# Nanobody variants against a DUF5606 domain-containing protein

The target is a DUF5606 domain-containing protein from Bacteroidota.

Target sequence: MDLSGVLAVSGKPGLYKMVAQNKNGLIVEEMMGDKRFPVYSTHQISALEEISIYTYEEDVPLVEVFEKMHKVLNGELAMSPKSSKNELMSFFEKVLPYYHQEQVYPSDVKKVIQWYNLFHKQGLLKFDDKKEEESPVEAKTDTGEDISEK

Starting nanobody, numbered sequentially along the chain: QVQLVESGGGLVQAGGSLRLSCAASGRSASTLTMGWFRRAPGKEREFVATILWSIGVTFYTDSVKGRFTISRDHAKNTVSLQMNSLRPEDTAVYYCAAADPFGSPQTEKNVDDWGQGTRVTVSA

Here is the predicted structure of the unmutated complex.
């Protein structure tokens, strides 16, 4: 999954891609549409690639959080972000068992869920599963050949 | 829980230059968005500059555009502020700031961690 150039703008729903920067601000484009908007230094802008979730251990980059959510959900959509606080936080604990309960708020979890569902609907939740780590396909079919080649 | 250490403040004549530096350490130091605020005598702390390191986009308060340049050394988790054409009204304590995980340090409300501050004095 690639979060490069994906932006959140405070007070605006959805996600955006950077298009250009000029002297007056940044031009962004809606990910779910084709409208372009200027955003200025007075807007609160976050690059999703720069977001991490606090835990009691190591903080977790957002891309890794989405991967963990995808696995917990067996590739399905997540619950509605309008679900109760208990439901949201209980789900999030399954995703990140050691999330920092004093510094991760229900509103943060709502955003993560909203973004996950947006990416899911766009077909953008594509993760590199992992390198094949063991593949003893037919582990030991036969190894009794004596080769004396250089 | 990021620790921020500023350096580079001092006394300079109007028209001069200074370079501030802020080194980040601790958890998330490599991923958090960082920036600079300042507090002039008798005034509220105000946003100065930030950089979105992942895309290289910079934001500045209007009064410093064209004179100040923010940059980030991602390998060292260091953000720097090159201040040129300094004016007496730039006199302030300058604070390095790191945003909460979901924010950018463009307003104090989004700042989770502050440095101790470094004083910049610009004489007429």
């Amino acid at each position: 999954m690639d979060l490069s150039g994906v932006l959140a703008v405070s007070g605006k729903p959805g996600l955006y891609k950077m298009v250009a920067q000029n002297k007056n601000g940044l031009i962004v484009e809606e990910m779910m549409g084709d409208k372009r908007f200027p955003v200025y230094s007075t807007h609160q802008i976050s690059a999703l690639e720069e977001i991490s979730i606090y835990t009691y251990e190591e903080d977790v980059p957002l891309v890794e959080v989405f991967e963990k959510m995808h696995k917990v959900l067996n590739g399905e959509l997540a619950m509605s972000p309008k679900s109760s606080k208990n439901e949201l936080m209980s789900f999030f604990e399954k995703v990140l068992p050691y999330y920092h309960q004093e510094q991760v708020y229900p509103s943060d979890v709502k955003k993560v869920i909203q973004w996950y569902n947006l990416f899911h609907k766009q077909g953008l939740l594509k993760f590199d599963d992992k390198k094949e780590e063991e593949s003893p396909v037919e582990a030991k079919t036969d190894t009794g050949e004596d080769i004396s080649e250089k | 829980q990021v620790q921020l250490v500023e350096s580079g403040g001092g006394l300079v004549q109007a028209g001069g230059s200074l370079r501030l530096s802020c080194a980040a350490s601790g958890r998330s130091a490599s991923t958090l968005t960082m920036g600079w605020f300042r507090r002039a005598p008798g005034k509220e702390r105000e946003f100065v500059a930030t950089i979105l390191w992942s895309i290289g986009v910079t934001f500045y308060t209007d009064s410093v555009k064209g004179r100040f340049t923010i940059s980030r050394d991602h390998a060292k988790n260091t953000v720097s502020l090159q201040m040129n054409s300094l004016r007496p009204e730039d006199t302030a304590v300058y604070y390095c700031a790191a945003a909460d995980p979901f924010g950018s340090p463009q307003t104090e409300k989004n700042v989770d961690d502050w440095g101790q501050g470094t004083r910049v004095t610009v004489s007429a």

All structures and binding outcomes here are computed predictions, and none has been measured.

## Contacts from CDR3 and CDR2

Is S104Y tolerated, given that binder Ser104 only grazes target Gln44, Ile45 and Ser46?

No, predicted affinity falls below that of the starting design, which remains the running best. The tyrosine rests against target Ile45 and Ser46, but this added contact does not explain the loss.

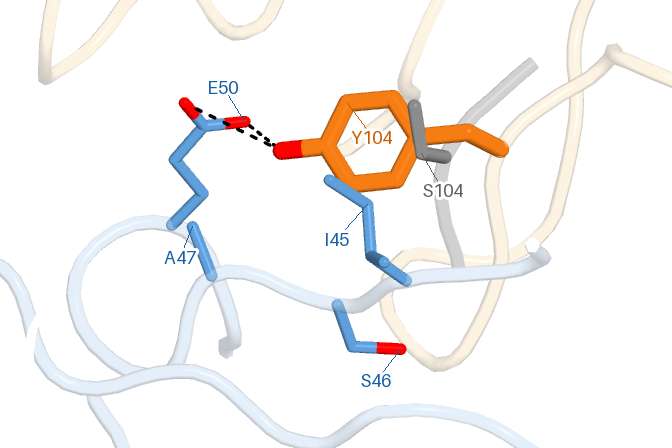
S104Y, with the old side chain gray, the new one orange, and target Ile45, Ser46, Ala47 and Glu50 blue. Here and below, any dashes link polar atoms that lie close in one sampled model; the description keeps to bonds found in a majority of the models.

Binder Ser54 lies against target Glu49 and Glu50, hydrogen-bonding to Glu50 through backbone and side chain. Is it true that the S54H variant binds about as well?

No, it is predicted to bind far worse, and it cannot be placed reliably on the target. Histidine is probably too bulky to replace the small hydroxyl.

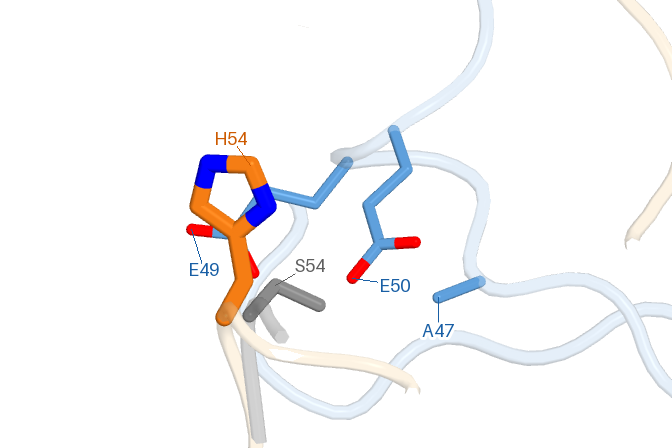
S54H beside target Ala47, Glu49 and Glu50.

Binder Phe102 nestles among target Ile51, Ile53, Asp108, Val112 and Trp115, with its backbone hydrogen-bonded to target Ser46. Does F102M sacrifice binding strength?

Yes, predicted strength drops sharply, and no dependable complex emerges. Methionine is hydrophobic too, but a flexible chain may fill this largely nonpolar pocket less well than a flat ring.

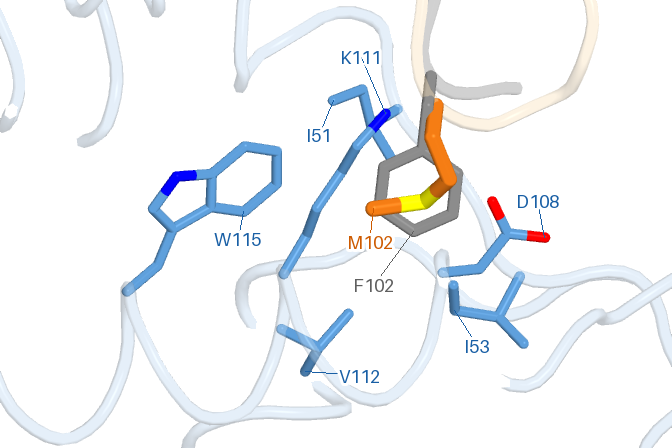
F102M among target Ile51, Ile53, Asp108, Val112 and Trp115.

Binder Pro101 leans on target Tyr54. Is P101G predicted to strengthen or weaken binding?

Neither: predicted binding stays about the same, and proline is retained. Glycine just brushes target Ile51 and Ser52, and binder Asp112 loses its hydrogen bond to target Tyr54. Those Tyr54 contacts therefore seem to contribute little.

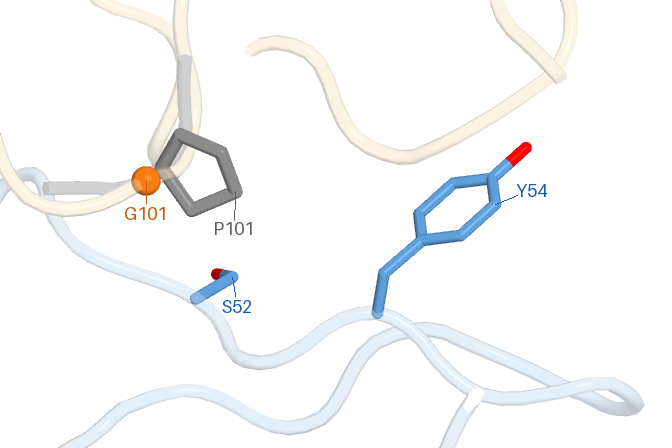
P101G near target Ser52 and Tyr54.

Would I51V tighten or loosen the grip, with binder Ile51 hardly reaching target Glu50?

Likely neither, according to the prediction, so isoleucine stays. Valine makes no lasting target contact, and the position probably has little interaction to lose.

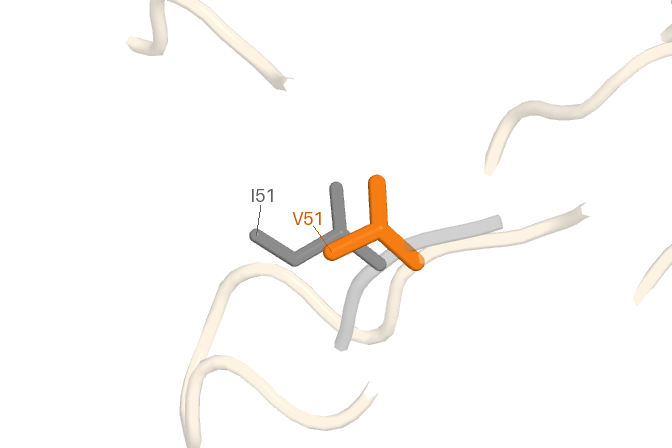
I51V, with no target residue close enough to draw.

Binder Ile55 sits against target Met18. Is I55Y tolerated without loss of affinity?

No, much of the computed affinity is lost, and the binder's placement becomes uncertain. A compact aliphatic group may suit the methionine's surroundings better than a long ring with a polar tip.

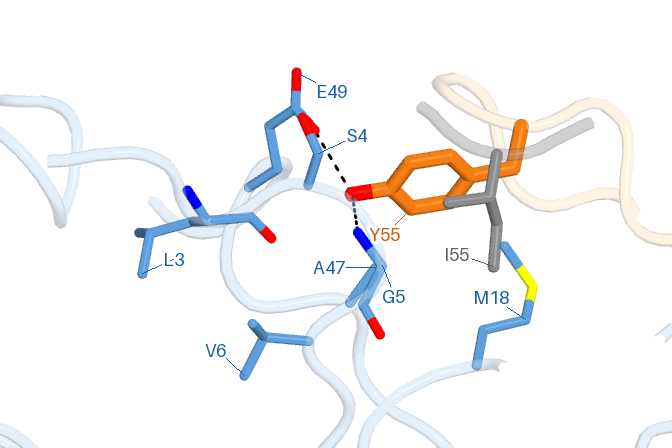
I55Y near target Gly5, Val6, Met18 and Glu49.

F102Y adds a hydroxyl to the binder ring lodged by target Ile51, Ile53, Val112 and Trp115. Do this variant and the running best bind about equally?

No, the variant is predicted to bind far worse, with no trustworthy bound arrangement. The pocket may lack room or a partner for the hydroxyl. Together with F102M, this suggests that both shape and nonpolar character matter.

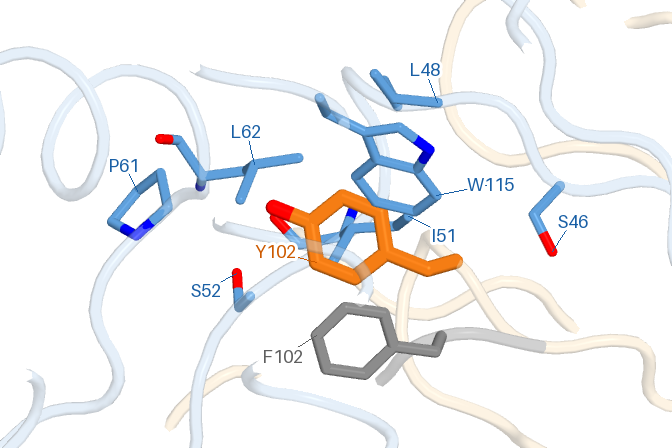
F102Y laid onto the earlier design's pose, near target Ser46, Leu48, Ile51 and Trp115.

## Along CDR1 and CDR2

Binder Arg27 forms a salt bridge with target Asp59 and hydrogen-bonds to the backbone of target Thr55 and Glu57. Does R27Y cost binding strength?

Yes, the predicted cost is large, and the variant's position on the target is unresolved. Tyrosine lacks the positive charge and fan of hydrogen-bond donors that probably suit this acidic loop.

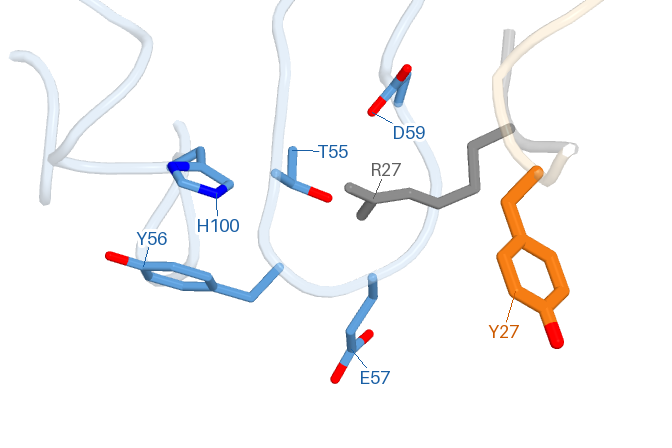
R27Y beside target Thr55, Tyr56, Glu57 and Asp59.

Binder Val57 rests on target Gln21 and Leu26. Is the V57N variant expected to bind more strongly or more weakly?

It is expected to bind much more weakly, and its contacts cannot be assigned with confidence. A polar amide is probably a poor substitute for valine's methyl groups beside the target leucine.

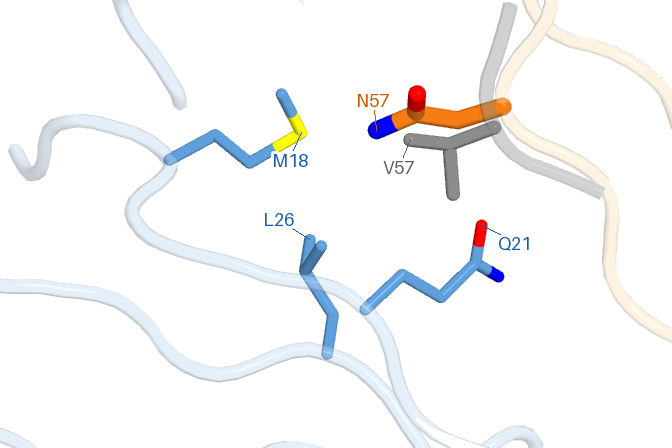
V57N laid onto the earlier design's pose, with target Met18, Gln21 and Leu26.

Binder Trp53 covers target Glu50 and hydrogen-bonds to it through backbone and side chain. Would W53Y tighten or loosen the grip?

It loosens the modelled grip. Tyrosine preserves the packing and backbone bond but lacks the side-chain bond. That loss, or the smaller ring surface, may be responsible.

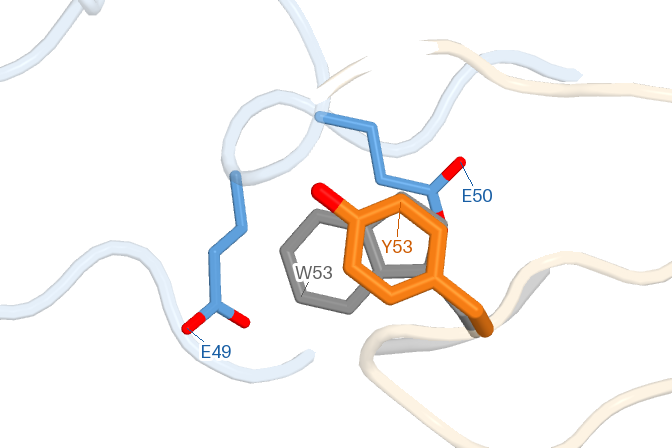
W53Y beside target Glu49 and Glu50.

Is L52F tolerated, where binder Leu52 only skims target Ile45 and Glu50?

Yes, and predicted affinity even improves greatly, making this variant the running best. Phenylalanine presses against both residues, probably filling space that leucine leaves open. Binder Trp53 gives up its side-chain hydrogen bond to target Glu50, so that bond appears dispensable here.

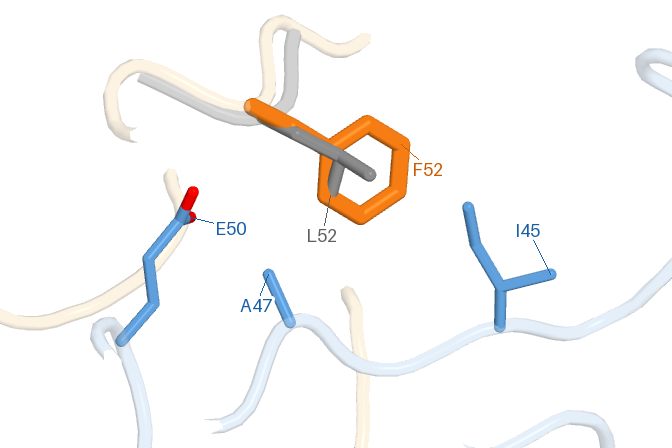
L52F with target Ile45, Ala47 and Glu50.

Binder Gly56 has only glancing contact with target Gln21. Is it true that adding G56D leaves binding about equal?

No, the variant is predicted to bind better, and G56D joins L52F in the running best. Aspartate also scarcely reaches target Gln21, so the contacts leave the gain unexplained.

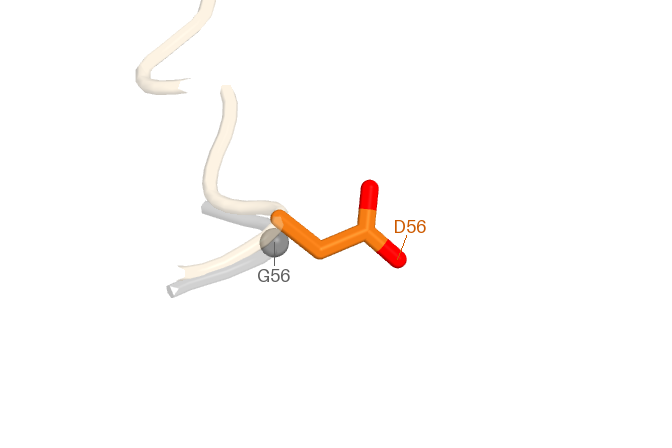
G56D, with no target residue near enough to show.

With these swaps in place, binder Ser54 still touches target Glu49 and hydrogen-bonds to target Glu50. Does S54H sacrifice strength in this setting?

Yes, predicted strength again falls steeply, with no credible placement. Seeing this in both backgrounds suggests a local need for serine's small size or its hydroxyl.

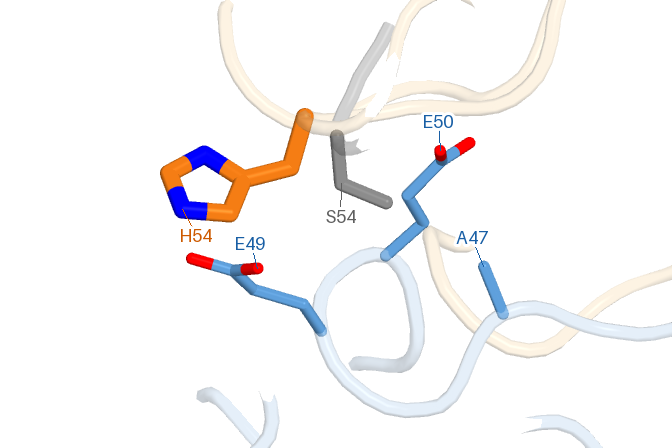
S54H laid onto the earlier design's pose, beside target Ala47, Glu49 and Glu50.

## The target stretch from Ser41 to Ser52

Binder Gln106 hydrogen-bonds to the backbone of target Ser41, His43 and Ile45 and lies against target Gln44. Is Q106P predicted to strengthen or weaken binding?

It is predicted to weaken binding severely, leaving the bound structure in doubt. Proline has no side-chain amide to make those bonds, and its ring may also distort CDR3.

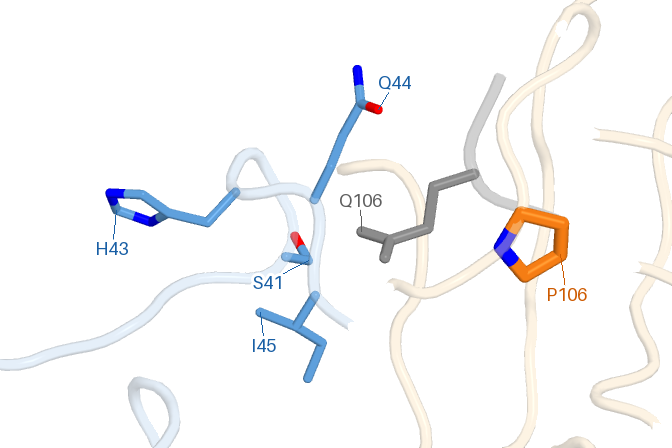
Q106P laid onto the earlier design's pose, with target Ser41, His43, Gln44 and Ile45.

Binder Thr31 hydrogen-bonds to target Ser52. Would T31R tighten or loosen the grip?

It tightens the predicted grip and is carried forward with L52F and G56D. Arginine keeps the bond to target Ser52, adds others to the backbone of target Glu49 and Ile51, and rests on target Pro61. Its length probably brings donors to carbonyls beyond threonine's reach.

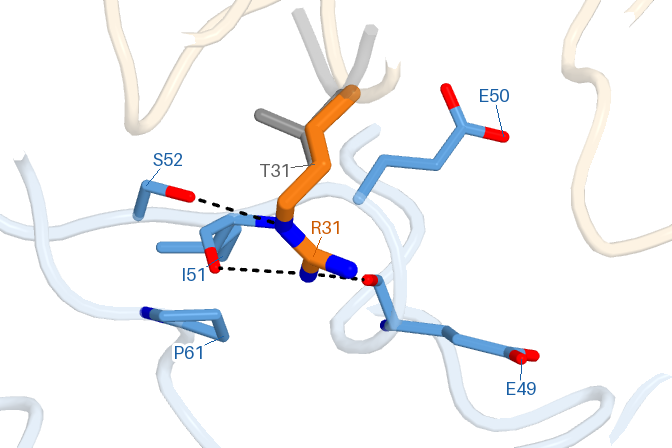
T31R among target Glu49, Ile51, Ser52 and Pro61.

Binder Trp53 now lies across target Glu49 and Glu50, its backbone bonded to Glu50. Is W53R tolerated?

No, computed affinity drops heavily. Arginine retains the Glu50 contacts but not the packing on Glu49, and binder Asp112 loses its bond to target Tyr54. As with W53Y, the broad indole may be what is missed, and a positive charge beside these acids does not seem to compensate.

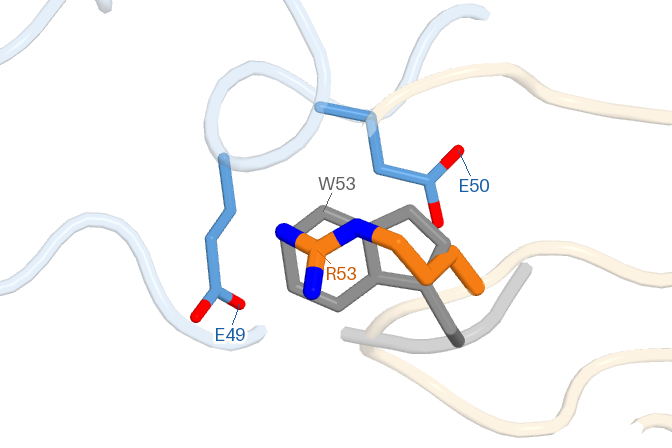
W53R next to target Glu49 and Glu50.

Binder Thr33 hydrogen-bonds to target Glu50. Do the T33V variant and the running best bind about equally?

No, the variant is predicted to bind far worse. Valine hardly meets target Glu50. Hydrogen bonds also vanish from binder Arg31, Gln106 and Asp112 to target Glu49, Ile45 and Tyr54, respectively, while binder Arg31, Pro101 and Ser104 gain contacts with target Ser52, Ile51 and Gln44. Since valine resembles threonine in size, the missing hydroxyl is the likely cause.

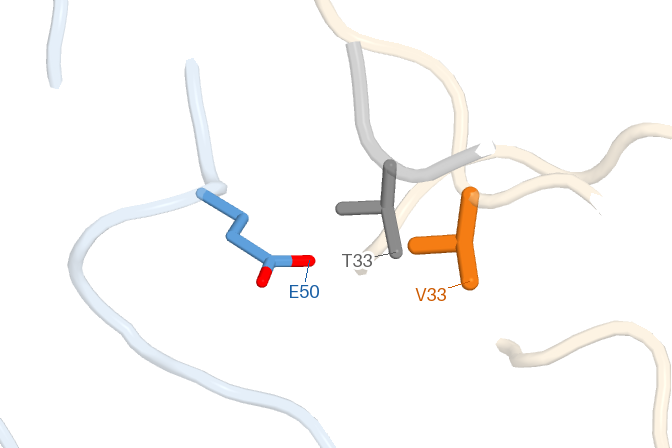
T33V beside target Glu50.

Does Q106F sacrifice strength when it replaces the binder amide bonded to the backbone of target Ser41, His43 and Ile45?

Yes, predicted binding is far weaker. Those bonds give way to one from the phenylalanine's backbone to target Gln44. Binder Arg31 gains packing on target Ser52 but loses its bond to target Glu49, binder Thr33 loses its bond to target Glu50, and binder Pro101 comes off target Tyr54. Like Q106P, this suggests that the exposed target backbone needs a polar partner.

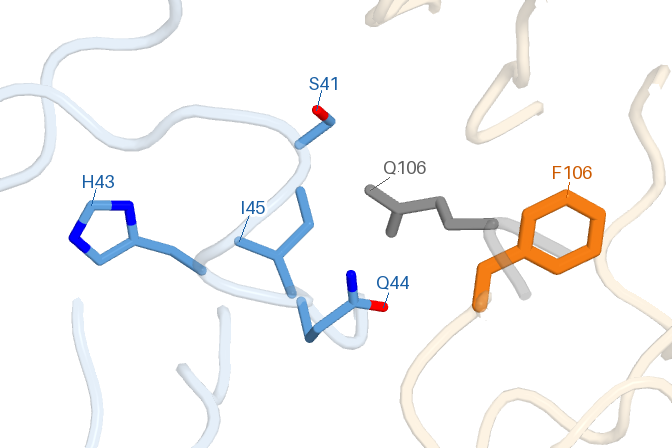
Q106F with target Ser41, His43, Gln44 and Ile45.

## The whole interface

The best design in this ranked series carries T31R, L52F and G56D. It is predicted to bind far better than the start, with a confidently modelled interface.

Final sequence: QVQLVESGGGLVQAGGSLRLSCAASGRSASRLTMGWFRRAPGKEREFVATIFWSIDVTFYTDSVKGRFTISRDHAKNTVSLQMNSLRPEDTAVYYCAAADPFGSPQTEKNVDDWGQGTRVTVSA

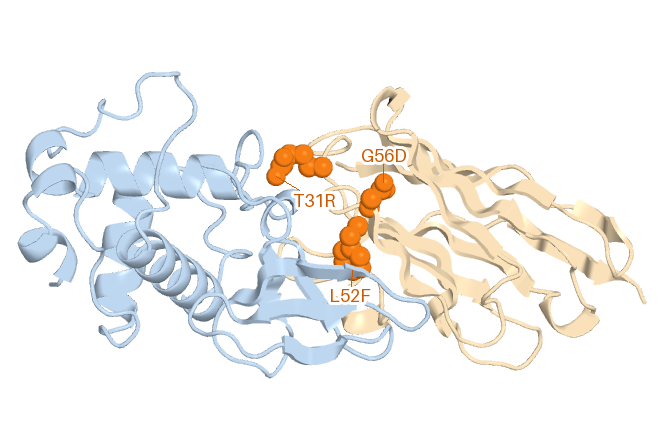
The final complex, with the target pale blue, the binder pale orange and the side chains changed by T31R, L52F and G56D as orange spheres.

What does this target want from a binder?

The predictions favor closely fitted hydrophobic side chains: binder Phe102 in the pocket by target Ile51 and Trp115, Phe52 against target Ile45, and the aliphatic Ile55 and Val57 against target Met18 and Leu26, respectively.

Around target Glu50, they favor small hydroxyl-bearing residues at binder positions 33 and 54 and a broad tryptophan at 53. Binder Arg27 supplies charge for target Asp59, while binder Arg31 and Gln106 reach the target's backbone. Aspartate is preferred at binder position 56 for unclear reasons, and binder positions 51 and 101 accept the smaller residues tried.

The predictions argue against tyrosine at binder positions 55 and 104, histidine at 54, added polarity at 57 or 102, a flexible chain replacing the ring at 53 or 102, and removal of the hydrogen-bonding groups of Arg27, Thr33 or Gln106.